# Minibinder substitutions against a prevent-host-death antitoxin

The target is the prevent-host-death protein, the antitoxin of a toxin-antitoxin system from Actinomycetes.

Target sequence: MATVRHFDTFTSARNNFRGVLDAARKGVVTTVTRDKERFVVVSADALREQLRRLLPSQAVVVSEGGGWAAFIPGVPVHGDADSFDDAIGDLIDALRDYADDWNDRLHSAPNHGQHHSLVELVELSDDEQLREWLVGRTDAVTDTAGALART

Starting binder sequence: NRWRRYIRFLGFEHPDDPDVQEALRVYRAIAGPDGLTAAQQEIFVVALRRALSSIGFDDDQVDFFIRRLRRH

Folding the sequences together gives this model.
Amino acid sequence: MATVRHFDTFTSARNNFRGVLDAARKGVVTTVTRDKERFVVVSADALREQLRRLLPSQAVVVSEGGGWAAFIPGVPVHGDADSFDDAIGDLIDALRDYADDWNDRLHSAPNHGQHHSLVELVELSDDEQLREWLVGRTDAVTDTAGALART
Amino acid sequence: NRWRRYIRFLGFEHPDDPDVQEALRVYRAIAGPDGLTAAQQEIFVVALRRALSSIGFDDDQVDFFIRRLRRH
Repeated sequence: MATVRHFDTFTSARNNFRGVLDAARKGVVTTVTRDKERFVVVSADALREQLRRLLPSQAVVVSEGGGWAAFIPGVPVHGDADSFDDAIGDLIDALRDYADDWNDRLHSAPNHGQHHSLVELVELSDDEQLREWLVGRTDAVTDTAGALART
Repeated sequence: NRWRRYIRFLGFEHPDDPDVQEALRVYRAIAGPDGLTAAQQEIFVVALRRALSSIGFDDDQVDFFIRRLRRH
């Protein structure tokens, strides 16, 4: 109860911004109201962990034709390279390109939300965290013939 | 070949989607041993776009994916 922080105006949050960040670091929900809209400030690490748990990658990696390909079902990204590790790296590059493109379209298209949480996860993650998200987890096994179906 | 790997994967993942199966059929009908020529890619892209839309991607997502598939 005493750990929830609320700021009714932009100016009050600005004048107390150290406190806003300190509360967020402790995992306390901090809200800022501006023009009758409510915003929250949370730790980036805490948000990333929540998103990681809500969004299993379910990446599929296949070896075929002297190369490797990596995909995420339902996401329009792919990676392709001569080795497994390089294919994952190419997929990470594709995810970053997609997130950049998605953010550019947000400025010009107000309602494109179906991959908003994915884009947040990508932006909050460094390359090693994305690699762990893609290959260090076993949330689901995809049934692909002749393919490595674990992530 | 990126195009072949991807359409075969889509065909496996969506065995009952008629637009995906048609794209796979088109690829098999036109591709040579070295894959697709530039002209053949344009033929295949028509079928591939339809397949990607059928499995739930919007036009912007399809455009992004096709652009990356063409990258070297």

All structures and outcomes here are computational predictions, with nothing measured in a lab.

## Trial 1: Position 57

Leucine in place of the binder's Phe57 is predicted to be neutral. From a loop, the phenylalanine ring covers target Gly74, Val75 and Pro76, whereas leucine reaches only Pro76. Binder Asp58 also loses its hydrogen bond to target His112. These losses carry no evident cost here, and the starting design remains the running best.

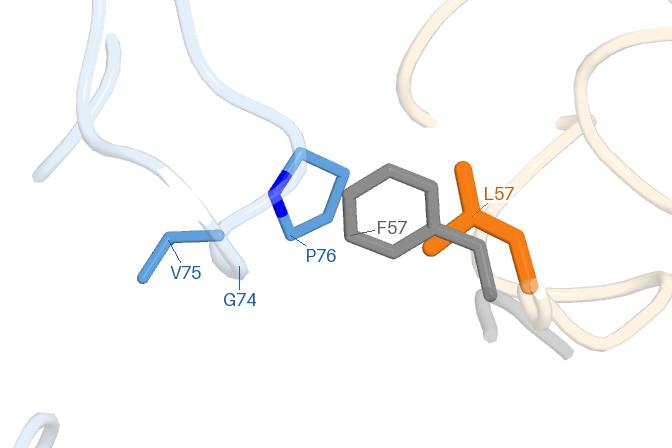
Leucine (orange) in place of binder Phe57 (gray), with target Gly74, Val75 and Pro76 (blue). These views use one predicted model apiece and draw its polar contacts as dashes; the text follows the consensus of the predictions, so the two can differ.

## Trial 2: Positions 2 and 64

Alanine in place of binder Arg2, together with leucine in place of Phe64, is expected to enhance affinity. In helix 1, Ala2 stays against target Asp80 but gives up arginine's hydrogen bond to His78 and salt bridge to Asp90. In helix 4, Leu64 keeps target Tyr98 and trades Pro76 and Asp97 for Asp101. The contacts do not show which substitution helps, and both enter the running best.

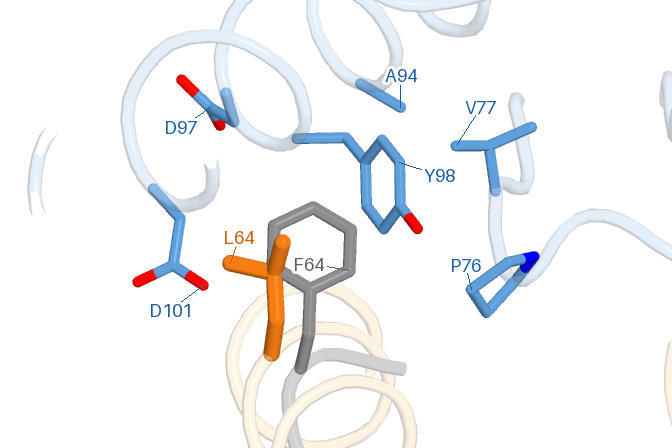
Leucine in place of binder Phe64, with target Pro76, Asp97, Tyr98 and Asp101.

## Trial 3: Position 5

Lysine in place of binder Arg5 is predicted to impair binding. Lysine preserves this helix 1 position's salt bridge to target Asp80, but loses the hydrogen bond to the Glu64 backbone and the contact with Gly67. Positive charge alone seems insufficient, perhaps because arginine's broad guanidinium group can serve several partners at once. Arg5 stays.

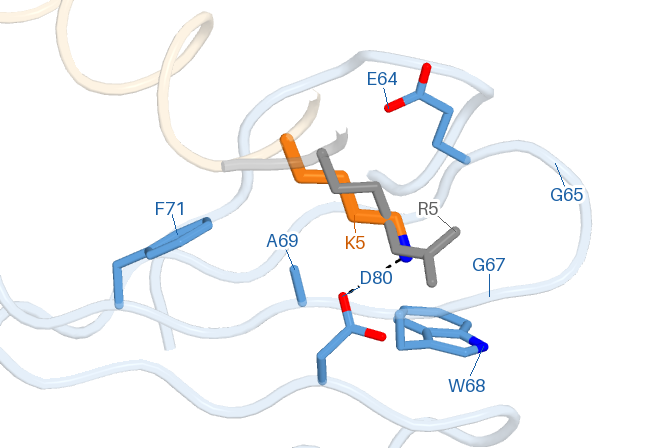
Lysine in place of binder Arg5, with target Glu64, Gly67, Ala69 and Asp80.

## Trial 4: Position 64

Phenylalanine in place of binder Leu64 is predicted to improve binding. The ring regains target Pro76 and Asp97 while keeping Tyr98 and Asp101, and probably fills this site better than leucine. The new running best differs from the start only by Ala2, so the gain in trial 2 can be assigned to that substitution.

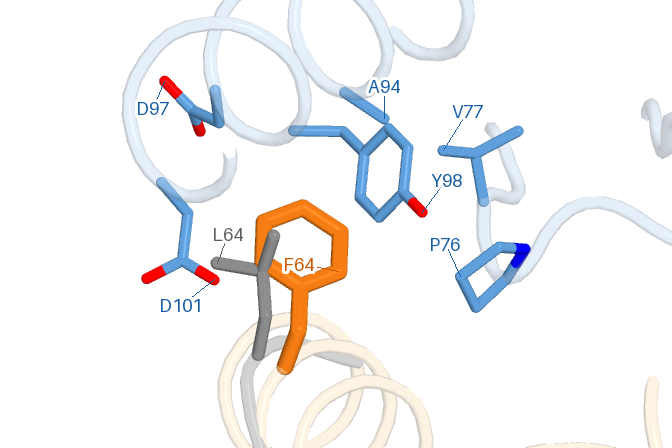
Phenylalanine in place of binder Leu64, with target Pro76, Asp97, Tyr98 and Asp101.

## Trial 5: Position 71

Methionine in place of binder Arg71 is expected to reduce affinity. Near the end of helix 4, arginine forms a salt bridge with target Asp97, while uncharged methionine finds no lasting partner. This acidic part of the target appears to favor a positive charge, and Arg71 is kept.

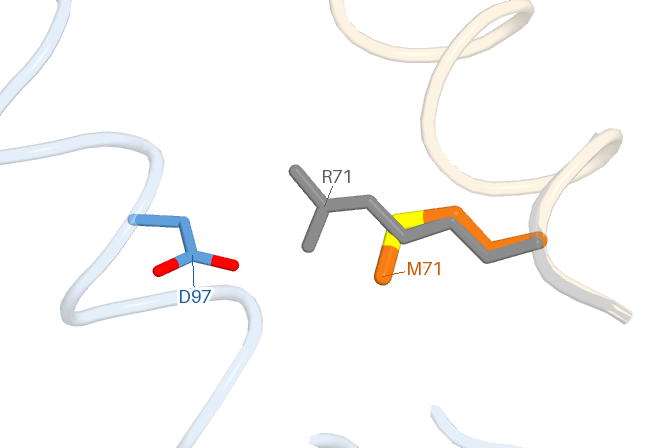
Methionine in place of binder Arg71, with target Asp97.

## Trial 6: Position 38

With aspartate in place of binder Ala38, predicted binding is essentially unchanged. Neither residue makes steady contact with the target from helix 3, which likely explains why the added charge matters little. The running best retains alanine.

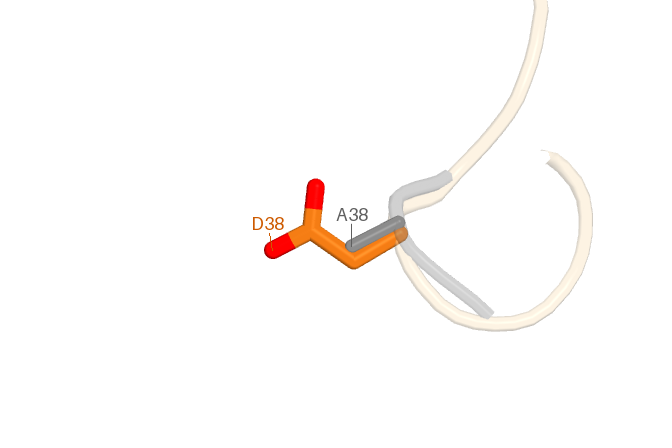
Aspartate in place of binder Ala38, with no target residue near enough to draw.

## Trial 7: Positions 67 and 68

The combination of glutamine in place of binder Arg67 and alanine in place of Arg68 is predicted to be strongly deleterious. Gln67 loses the salt bridge to target Asp101. Arg68 pairs with target Asp90 and Asp97, hydrogen-bonds to the Asp90 backbone and rests on Ala94, whereas alanine only grazes His78.

A new salt bridge from binder Glu13 to target Arg150 apparently cannot make up for these helix 4 losses. The cost cannot be divided between the substitutions, and neither is kept.

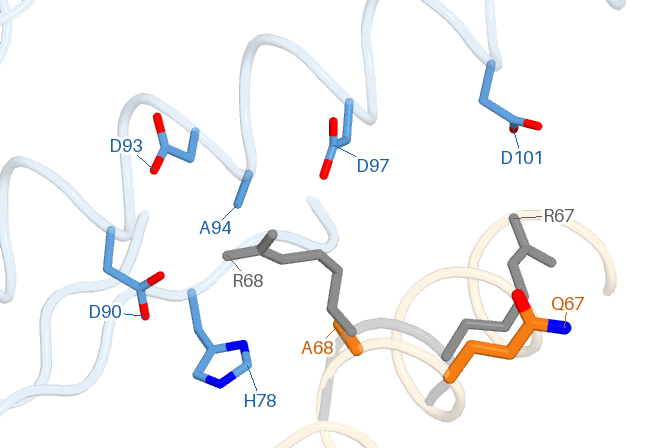
Glutamine and alanine in place of binder Arg67 and Arg68, with target His78, Asp90, Ala94, Asp97 and Asp101.

## Trial 8: Position 64

Tryptophan in place of binder Phe64 is expected to reduce affinity sharply. The larger ring keeps phenylalanine's partners and adds target Val77 and Ala94, while binder Arg68 gains a hydrogen bond to the backbone of target His78. The added contacts do not explain the decline, though the indole may be too bulky to sit comfortably. Phe64 stays.

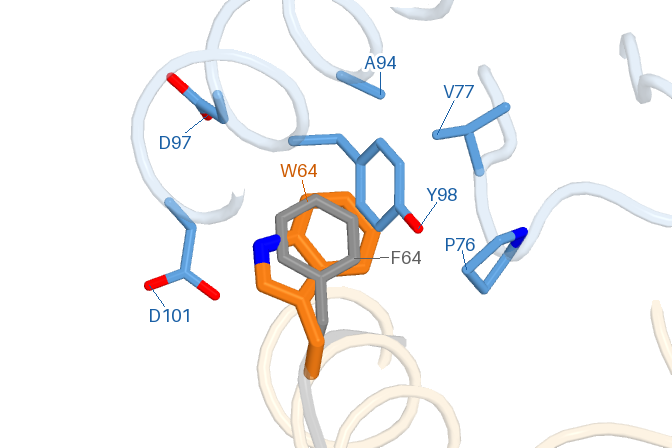
Tryptophan in place of binder Phe64, with target Pro76, Val77, Ala94, Asp97, Tyr98 and Asp101.

## Trial 9: Positions 2 and 64

Glutamine in place of binder Ala2, with tyrosine in place of Phe64, is predicted to impair binding severely. Gln2 lies against target Asp80, as alanine does. Tyr64 hydrogen-bonds to target Asp97 but leaves Pro76, Tyr98 and Asp101.

The whole binder shifts, gaining contacts along helix 1 while its Phe57 parts from target Gly74 and Val75, and its Phe65 from target His78. Accommodating the tyrosine hydroxyl may drive this movement, although the substitutions are not tested separately. Neither is carried forward.

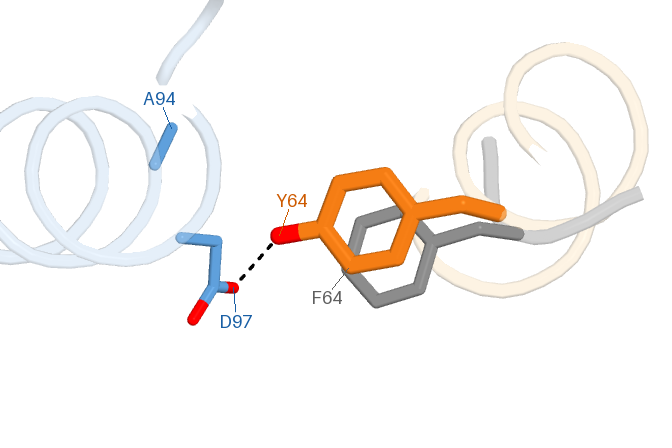
Tyrosine in place of binder Phe64, with target Ala94 and Asp97 and the old binder overlaid on the new pose.

## Trial 10: Position 68

Tryptophan in place of binder Arg68 is predicted to be highly deleterious. It lies against target His78, Asp93, Ala94 and Asp97 and hydrogen-bonds to the His78 backbone, but the salt bridges to Asp90 and Asp97 disappear. Aromatic bulk seems a poor exchange for positive charge beside these aspartates, and Arg68 remains.

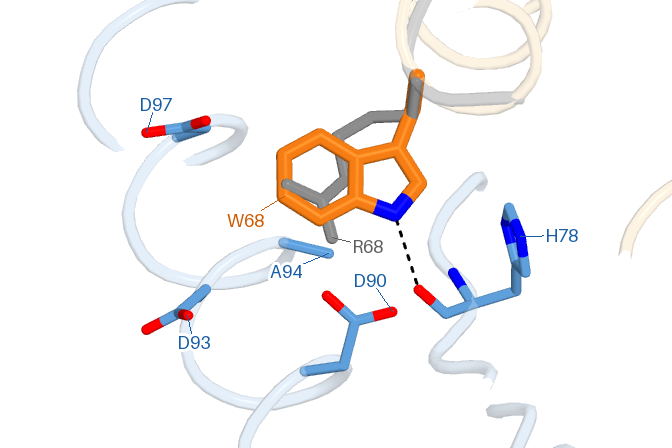
Tryptophan in place of binder Arg68, with target His78, Asp90, Asp93, Ala94 and Asp97.

## Trial 11: Positions 6 and 57

Together, isoleucine in place of binder Tyr6 and threonine in place of Phe57 are expected to reduce affinity greatly. In helix 1, Ile6 keeps target Phe71 and adds His78. The small, polar Thr57 loses hold of target Gly74, Val75 and Pro76, and binder Phe65 slips off target Val77. Uncovering this target loop is a plausible cause, but isoleucine may contribute. The running best is unchanged.

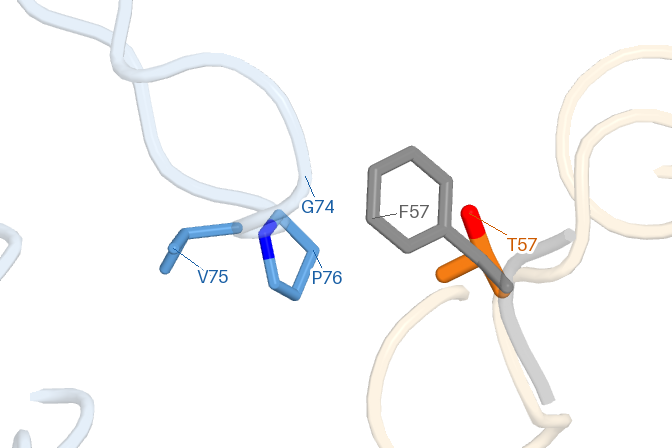
Threonine in place of binder Phe57, with target Gly74, Val75 and Pro76.

## Trial 12: Positions 4 and 6

Isoleucine in place of binder Arg4, paired with leucine in place of Tyr6, is predicted to be neutral. Ile4 only brushes target Glu64, where arginine forms a salt bridge, and Leu6 takes over tyrosine's contact with target Phe71. Unless opposing effects cancel, neither that bridge nor an aromatic ring at position 6 seems essential. The pair is not adopted.

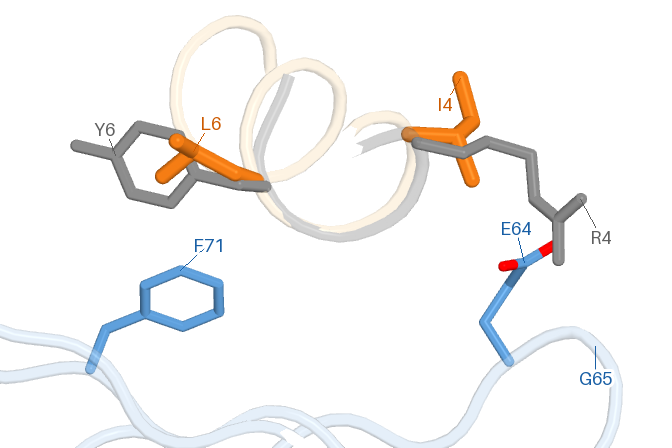
Isoleucine and leucine in place of binder Arg4 and Tyr6, with target Glu64, Gly65 and Phe71.

## Trial 13: Position 57

Tyrosine in place of binder Phe57 is predicted to impair binding. The ring still covers target Gly74, Val75 and Pro76 and adds a hydrogen bond to the Val75 backbone, so the contacts offer no clear explanation. Removing water from the hydroxyl may cost more than the new bond returns. Phe57 is retained.

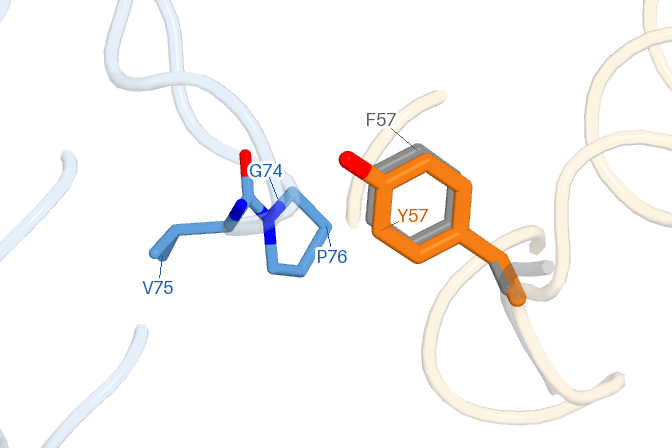
Tyrosine in place of binder Phe57, with target Gly74, Val75 and Pro76.

## Trial 14: Position 57

Leucine in place of binder Phe57, now in the design carrying Ala2, is expected to reduce affinity sharply. Leucine again keeps target Pro76 and loses Gly74 and Val75. Elsewhere, binder Glu13 gains a salt bridge to target Arg150, and binder His72 meets target Asp80.

The same substitution is predicted to be neutral in trial 1, and the contacts do not explain the difference. The ring's value may depend on the rest of the binder. Phe57 stays.

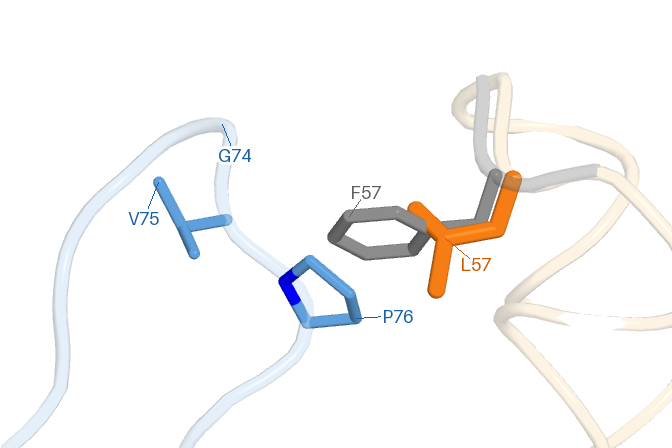
Leucine in place of binder Phe57, with target Gly74, Val75 and Pro76.

## Trial 15: Position 1

Methionine in place of Asn1, at the binder's N-terminus, is predicted to be strongly deleterious. Asparagine makes only a glancing contact with target Asp80, and methionine has no steady partner. So small a change in contacts does not account for so large an effect. The running best keeps Asn1.

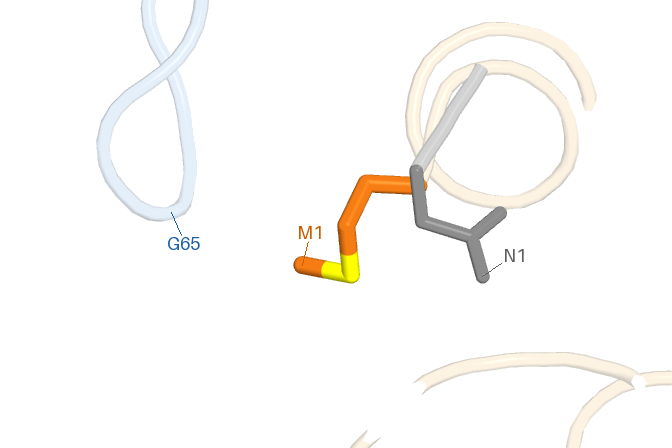
Methionine in place of binder Asn1, with target Gly65.

## Trial 16: Position 65

Alanine in place of binder Phe65 is predicted to be beneficial. From helix 4, phenylalanine presses against target Pro76, Val77 and His78, while alanine only skims Pro76 and His78. Helix 1, however, gains contacts: binder Arg4, Tyr6 and Phe9 settle against target Glu64, His78 and Pro73, respectively. Removing the ring may let that helix sit closer. Ala65 joins Ala2 in the running best.

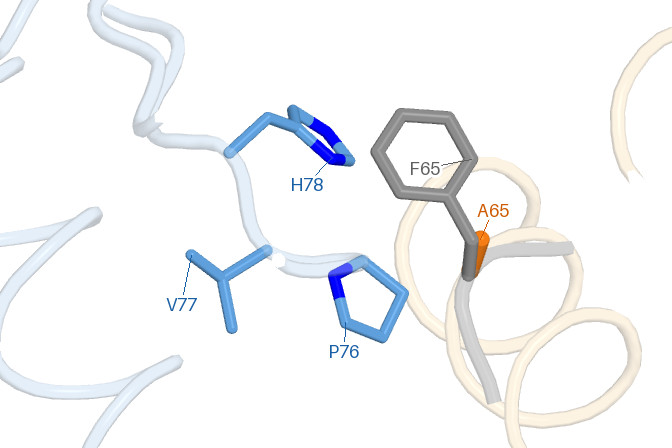
Alanine in place of binder Phe65, with target Pro76, Val77 and His78.

## Trial 17: Position 8

Glutamate in place of binder Arg8 is expected to leave affinity about the same. Helix 1 exchanges a salt bridge to target Glu64 for a nearby like charge, and binder Arg4 no longer rests against that residue. The contacts would suggest a penalty, which exposure to water may soften. Arg8 is kept.

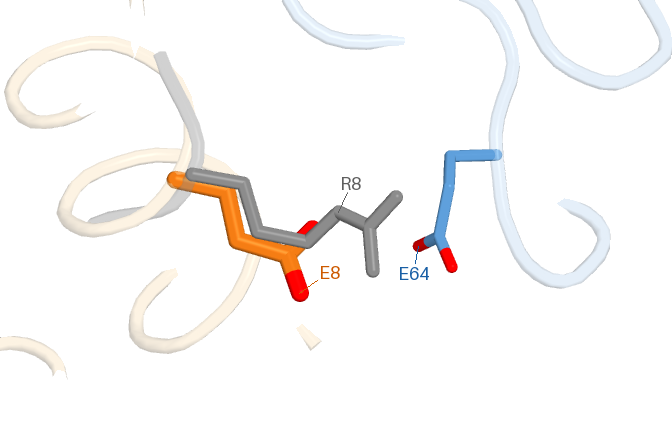
Glutamate in place of binder Arg8, with target Glu64.

## Trial 18: Positions 13 and 64

Leucine in place of binder Glu13 and threonine in place of Phe64 are jointly predicted to impair binding severely. In helix 1, Leu13 keeps target Pro73 but loses the salt bridge to Arg150. Thr64 scarcely reaches target Pro76, Tyr98 and Asp101 and loses Val77 and Asp97. An underfilled site would fit the result for leucine at position 64, though the lost bridge may also matter. Neither substitution is kept.

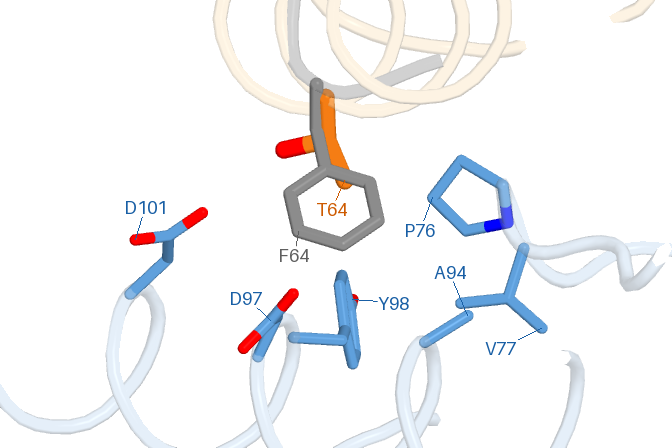
Threonine in place of binder Phe64, with target Pro76, Val77, Asp97, Tyr98 and Asp101.

## Trial 19: Positions 60 and 67

Glutamine in place of binder Asp60, with histidine in place of Arg67, is predicted to be neutral. In helix 4, Gln60 replaces a salt bridge to target Arg105 with hydrogen bonding, while His67 loses the bridge to target Asp101. This tolerance hints that losing Arg68 is the main cost in trial 7, although Gln60 could be compensating here. The running best stays as it is.

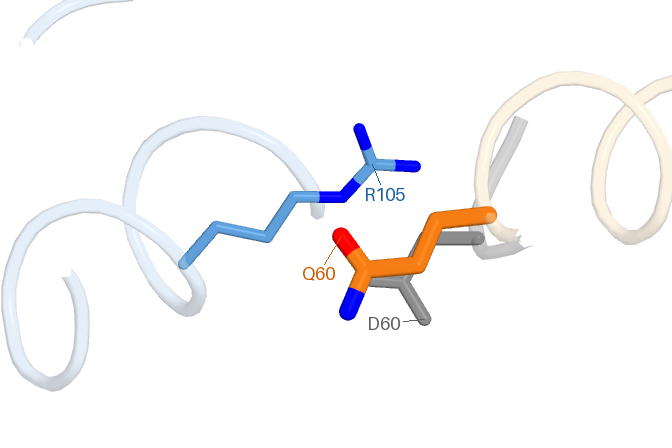
Glutamine in place of binder Asp60, with target Arg105.

## What the predictions favor

The overall best design comes from trial 16, with alanine in place of both Arg2 and Phe65, and is predicted to bind far better than the start.

Final binder sequence: NAWRRYIRFLGFEHPDDPDVQEALRVYRAIAGPDGLTAAQQEIFVVALRRALSSIGFDDDQVDFAIRRLRRH

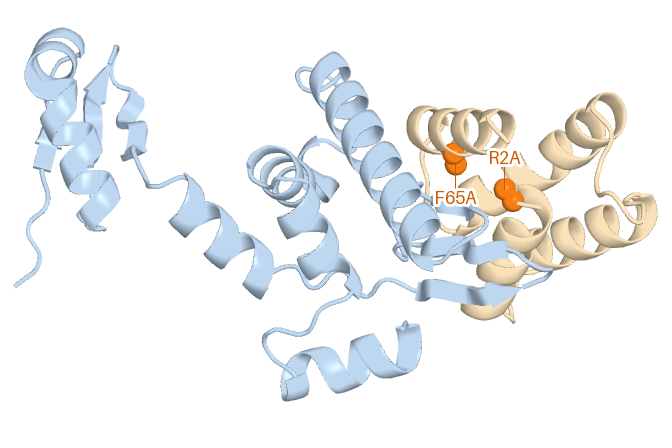
The final complex, with the target in pale blue, the binder in pale orange and its Ala2 and Ala65 side chains as orange spheres.

The predictions favor phenylalanine at binder position 64, between target Pro76 and Tyr98, and at position 57, over the target's Gly74 to Pro76 loop. They also favor arginines facing the target's acidic residues: Arg5 by target Glu64 and Asp80, Arg68 by Asp90 and Asp97, and Arg71 by Asp97. At binder positions 2 and 65, alanine is preferred to the larger starting residues despite touching less of the target. Binder positions 4, 6, 8, 38, 60 and 67 appear more permissive, though most are tested only in pairs.

The changes to avoid in the binder, according to these predictions, are smaller or hydroxyl-bearing side chains at 57 and 64, tryptophan at 64, lysine at 5 and loss of positive charge at 68 or 71. Methionine at position 1 is also disfavored, for reasons the contacts do not reveal.